Designing a minibinder against electron transfer flavoprotein subunit beta

The target was the beta subunit of electron transfer flavoprotein, a carrier of electrons in mitochondria. The site comprised an exposed strand edge and the neighboring helices, with both hydrophobic and charged side chains.

Target sequence: MADLRVLVGVKRVIDFAVKIRVKPDKSGVVTDGVKHSMNPFCEIAVEEAVRLKEKKLAKEVIAVSCGPLQCQETIRTALAMGADRGIHVEVSEAEAQRLGPLQVSRLLSALAQKEKVGLVLLGKQAIDDDCNQTGQMTAAMLDWPQGTFASKLALEGDKLTVEREIDGGLETIRLKLPAVVTTDLRLNEPRYATLPNIMVSWARARPKPF

Starting binder, 71 residues: PSFEELLERLSRPDEGGDPRFQHVRVPFDPDSEEEWLERALAKLDRNPNPDPELRAYYERELERYRRARRQ

This is the structural model for those sequences.
């Protein structure tokens, strides 16, 4: 029986078709009234984690998002894709404007230890100019190996093979779990939420109090 | 309380909510973030092949917090 738990960081992003405006007080961008979707790299990370579970290589997939209440929709999408649990770490909207790789890596490191996960999967932040630092910081703090820009993953026992594209071909490395891995868009093609997964996501609620 | 201690308080789902959904409110504390950065740099110093870009990021963030505290 596989004992591996996988922690997946998920982040919402502004829909690319919506104009981005700076707030009048310059505290951040206007996100009220815009479409919210999961970061495409995060969708790929969730999909890969669910595939590991479907292959019986992982027993549990935990999705986590840090942000204001709107992050709950992103977590519900991960649950609908097949994640087993979702954790919302709520911060105020003002705090959310200040979230960066530091705050997120502290969260992921603490949760990885608390939940005793063996693999952290992260999407590269698609509009992030910090060069994938969240994964690097998380791995460094945990003293875990890191695989970056994964375009193929294969898990055998506690050994994870990570393939990525580089100039002139493919690079393949092997990591011992526990590990942190960041994803490339070519890793997989994420599923859409299935009707059974949507129904399970909502059907598990206890009777509504009225 | 430390950030890590607050995460131990993950709530159970609301009655009538999805039991797979957990929630916690965690305010970020600048003093706690400064202390974490100091530990992160110490861990990075023990790495025989540290990423210089990551070190530069930690050092910039640590100086930013120290400067803000002095004001």

All structures and outcomes here were predicted by computer, and none was checked by experiment. Each candidate carried one or more binder edits and was compared with the current lead, initially the starting design.

The first candidate was W36->F, in the binder's second helix, where tryptophan lay against target L102, R106 and M141. Predicted affinity rose, and this became the current lead. Phenylalanine kept all three contacts, so the smaller, wholly nonpolar ring probably fitted this patch more comfortably.

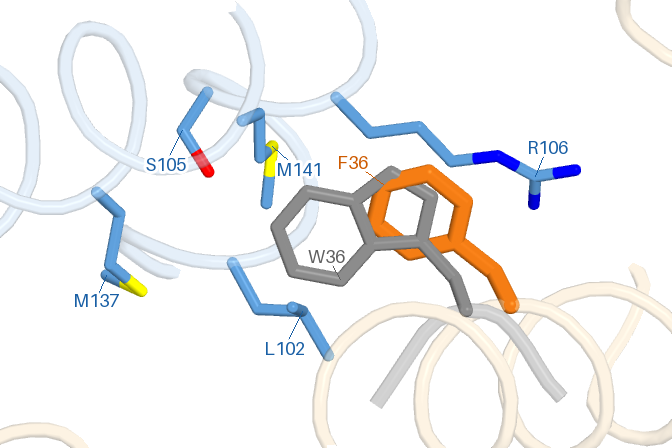
W36->F near target L102, R106 and M141, with the old side chain gray, the new one orange and target residues blue. The close-ups each come from a single predicted structure, whose polar contacts are dashed; a bond that most other predictions lack is treated as absent in the text.

Next came E4->L and R20->G. Binder E4, in the first helix, had formed a salt bridge with target R106, while loop residue R20 rested on target L79. The candidate ranked worse. Leucine reached target A110 instead, and glycine kept only a backbone hydrogen bond to target G86. Either lost side-chain contact could have been responsible.

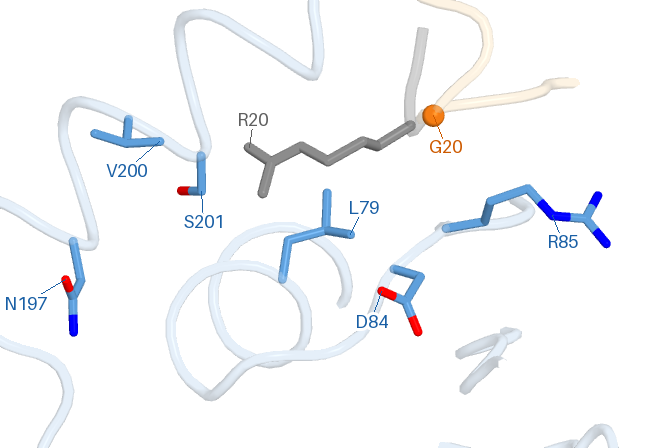
R20->G near target L79, D84 and R85.

E8->R and E33->K reversed two helical charges. Binder E8 had grazed target K114, and E33 had paired with target R106. Predicted affinity fell sharply, and no reliable binding arrangement emerged. Placing positive charges beside two positive target residues plausibly caused repulsion.

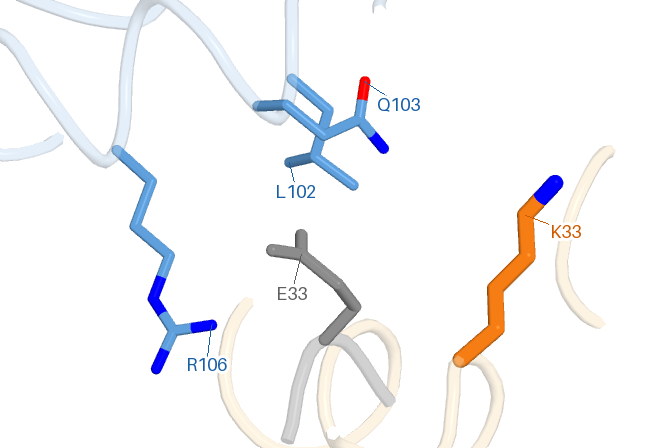
E33->K, overlaid on the lead's pose, near target L102, Q103 and R106.

Another candidate combined F21->L, Q22->N and L37->R. On the binder's strand, F21 had touched target Q72, I75 and H88, and Q22's side chain had met target R85 and I87; helical L37 had touched target L102. This was a poorer predicted binder. Leucine lost target H88 and asparagine kept only backbone hydrogen bonds, while arginine still reached target L102. Thinner contact along the strand may explain the decline.

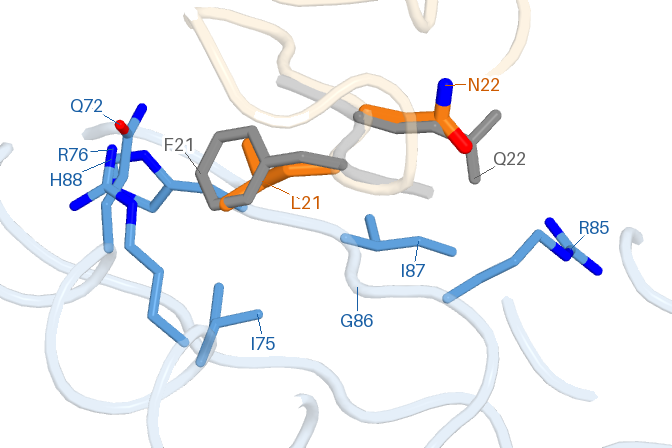
F21->L and Q22->N near target Q72, I75, R85 and H88.

Y57->F removed a hydroxyl from a third-helix ring that touched target L102 and M137. The ranking was essentially unchanged, and the lead stayed. Phenylalanine held target M137 and exchanged L102 for Q133, suggesting that the hydroxyl mattered little.

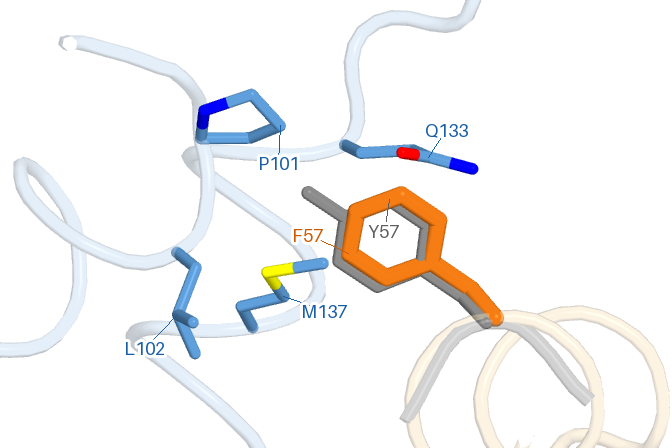
Y57->F near target L102, Q133 and M137.

R20->A, F21->S and R25->G shortened three side chains in and beside the strand. Binder R20 had touched target L79, F21 had covered target Q72, I75 and H88, and R25 had engaged target E90, V91 and E95. The candidate ranked far worse and could not be placed with confidence. Backbone pairing probably needed side-chain support, and glycine may also have loosened the strand.

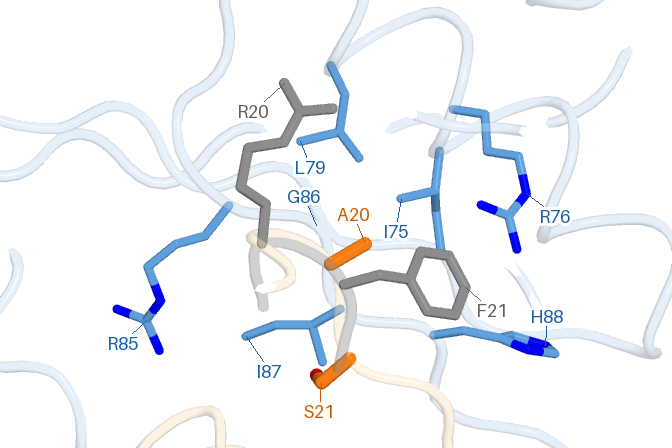
R20->A and F21->S, overlaid on the lead's pose, near target I75, L79 and H88.

F36->H changed the ring lying against target L102, R106 and M141. Predicted affinity fell. Histidine hydrogen-bonded to target R106 but left both hydrophobic partners, and binder E4 and S32 lost their bonds to that arginine. A polar ring apparently suited this greasy patch less well.

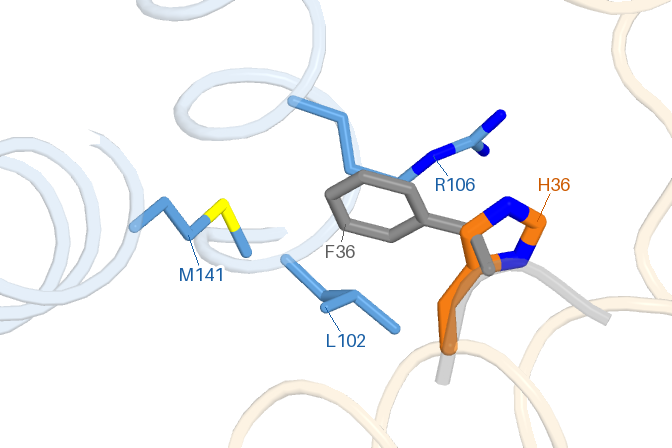
F36->H near target L102, R106 and M141.

L7->N, P27->V and E61->L came together. Binder L7, in the first helix, had nestled against target L107 and L111, loop residue P27 had brushed target E95, and helical E61 had no lasting partner. The result was a poorer predicted binder. Asparagine only skimmed target A110 and K114, valine stayed peripheral, and the new leucine found target L102. Losing the hydrophobic contacts at position 7 seemed the likeliest cost.

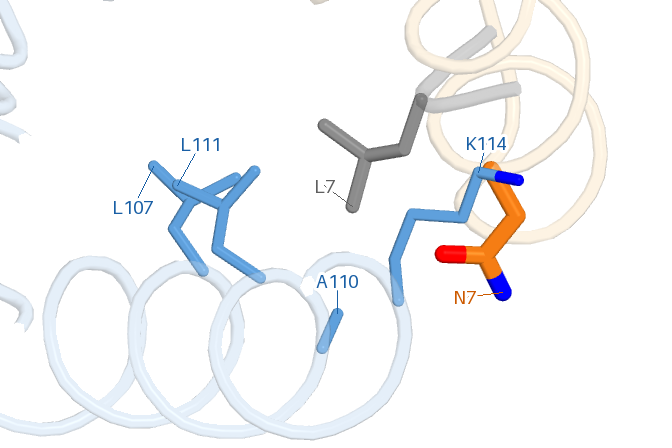
L7->N near target L107, A110, L111 and K114.

K43->H replaced a second-helix lysine that bonded to the backbone of target M141 and formed a salt bridge with target D143. Predicted affinity held about level, so the lead was retained. Histidine hydrogen-bonded to target D143, perhaps an adequate substitute.

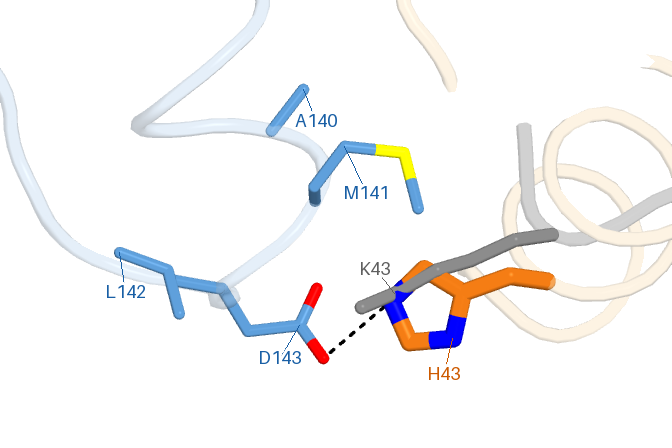
K43->H near target M141 and D143.

The next candidate carried E4->T, F36->L and D51->E. Binder E4 had paired with target R106, F36 had covered target L102, R106 and M141, and loop residue D51 had hydrogen-bonded to target Q136. It ranked much worse, with no dependable model of the complex. Removing both a charge and a ring around target R106 may have been too much, though no edit was isolated.

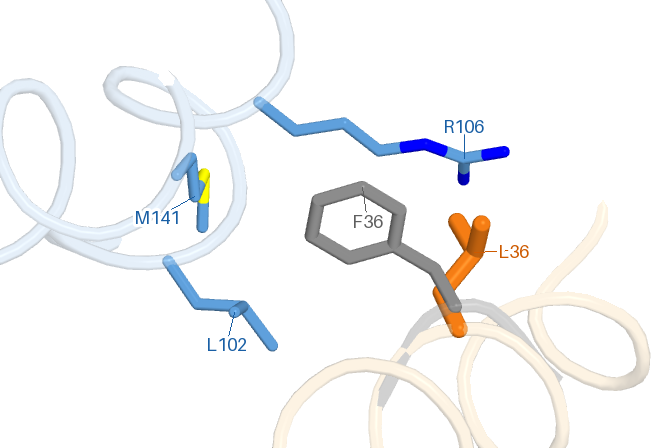
F36->L, overlaid on the lead's pose, near target L102, R106 and M141.

D18->E lengthened a loop residue that made only glancing contact with target L79 and S201. Predicted affinity dropped steeply. Glutamate formed salt bridges with target R85 and K114 but approached the negative target E115, while binder L10, Q22 and S32 lost contacts with target I87, R85 and R106, respectively. The new pairs may have come at the price of a disturbed interface.

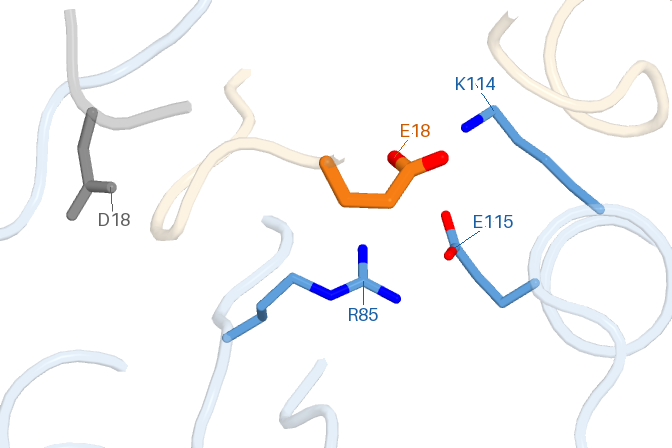
D18->E near target R85, K114 and E115, with the old binder overlaid on the new pose.

P27->G was paired with S32->D. Binder P27 had brushed target E95, and S32, in the second helix, had hydrogen-bonded to target R106. This better predicted binder became the current lead, carrying both edits forward. Glycine remained marginal, while aspartate made a salt bridge with target R106. That charge match was a plausible benefit, although a more flexible loop could also have helped.

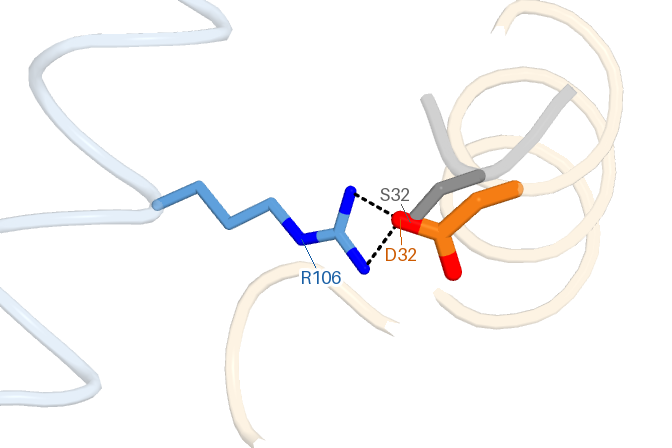
S32->D near target R106.

E4->L returned alongside H23->Y. Binder E4 had paired with target R106, and strand residue H23 had touched target H88 and hydrogen-bonded to target E90. The candidate ranked worse. Leucine again met target A110, and tyrosine retained only target H88. Each edit gave up a polar interaction, and either could have mattered.

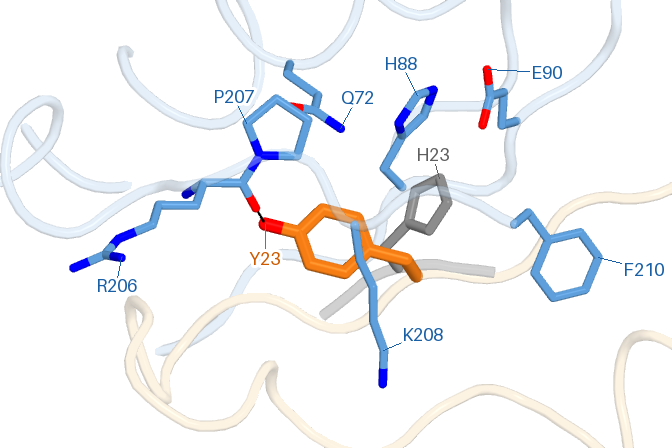
H23->Y near target H88 and E90.

F3->V, L10->Y and F21->I followed. Binder F3, in the first helix, had touched target R106 and L107; loop residue L10, target I87 and K114; and F21, target Q72, I75 and H88. Predicted affinity rose, and all three edits entered the current lead. Valine kept only target R106, tyrosine added a hydrogen bond to target E115, and isoleucine traded target H88 for L79. The added bond and a strand-favoring, branched side chain at 21 may have helped, but the credit could not be divided.

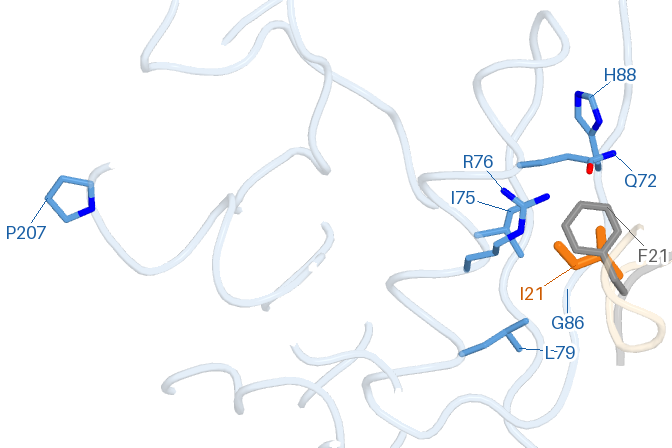
F21->I near target Q72, I75, L79 and H88.

Then came V3->D, Q22->Y and F36->D. Binder V3 had touched target R106, Q22 had hydrogen-bonded to target R85, and F36 had lain against target R106 and M141. This was a far poorer predicted binder. Both aspartates paired with target R106, but binder E4 and D32 lost their bridges to it. Position 36 lost target M141, and tyrosine touched target R85 without the hydrogen bond. The extra acids seemingly competed for one arginine while sacrificing hydrophobic contact.

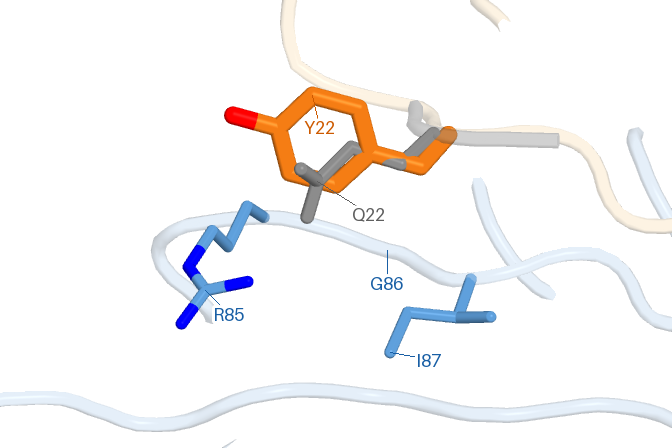
Q22->Y near target R85, G86 and I87.

V3->I and F28->M altered the valine beside target R106 and a loop ring seated against target L99, Q103 and L107. Predicted affinity fell. Isoleucine added target L107, whereas methionine left it and extended toward target E95 and R98; binder E33 also lost its bridge to target R106. A flexible chain may have filled the ring's place less well, though either edit could have contributed.

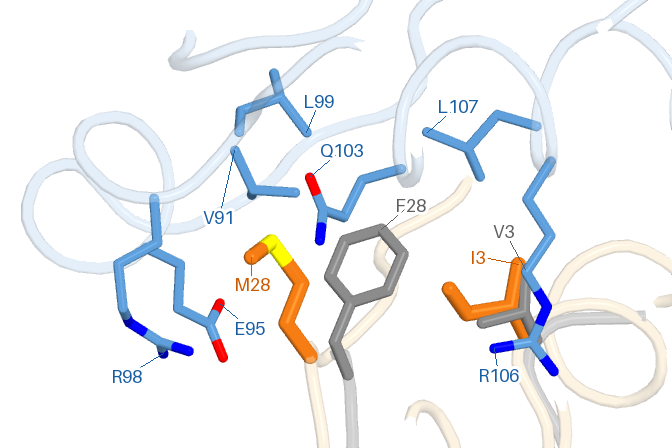
F28->M and V3->I near target E95, L99, R106 and L107.

V3->W enlarged the valine touching target R106. The candidate ranked far worse. Tryptophan contacted target L107 instead. Its double ring may have been too bulky, although phenylalanine had been accommodated earlier and the contacts alone did not explain so large a drop.

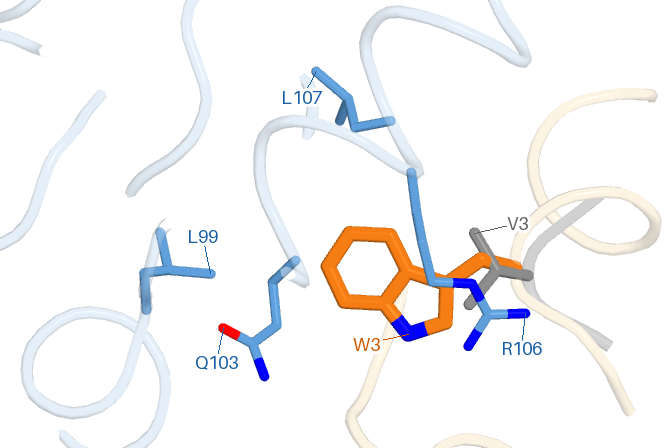
V3->W near target Q103, R106 and L107.

The best design overall thus carried F3->V, L10->Y, F21->I, P27->G, S32->D and W36->F. It ranked far better than the start, with a confidently predicted interface.

Final sequence: PSVEELLERYSRPDEGGDPRIQHVRVGFDPDDEEEFLERALAKLDRNPNPDPELRAYYERELERYRRARRQ

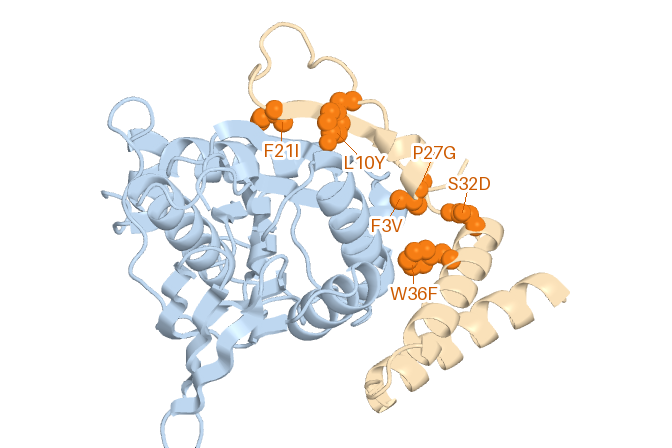
The final complex, with the target pale blue, the binder pale orange and side chains that differ from the start as orange spheres.

For this target, the predictions favored a binder strand, around positions 20 to 26, paired with the backbone of target G86, H88 and E90. Its side chains were best kept substantial: hydrophobic at 21, with glutamine at 22 and histidine at 23 bonding to target R85 and E90. The predictions also favored acids at binder 4, 32 and 33 around target R106, phenylalanine at 36 against target M141, and nonpolar residues at 7 and 28 against target L107. Valine at 3 and tyrosine at 10 belonged to the best combination, though neither was tested alone, while 43 and 57 tolerated the substitutions tried.

The clearest edits to avoid were tryptophan at binder 3, glutamate at 18 and histidine at 36. Combined edits also argued against positive charges facing target R106 and K114, stripping the strand's side chains, and trading hydrophobic contact for more acids around an arginine that already had partners.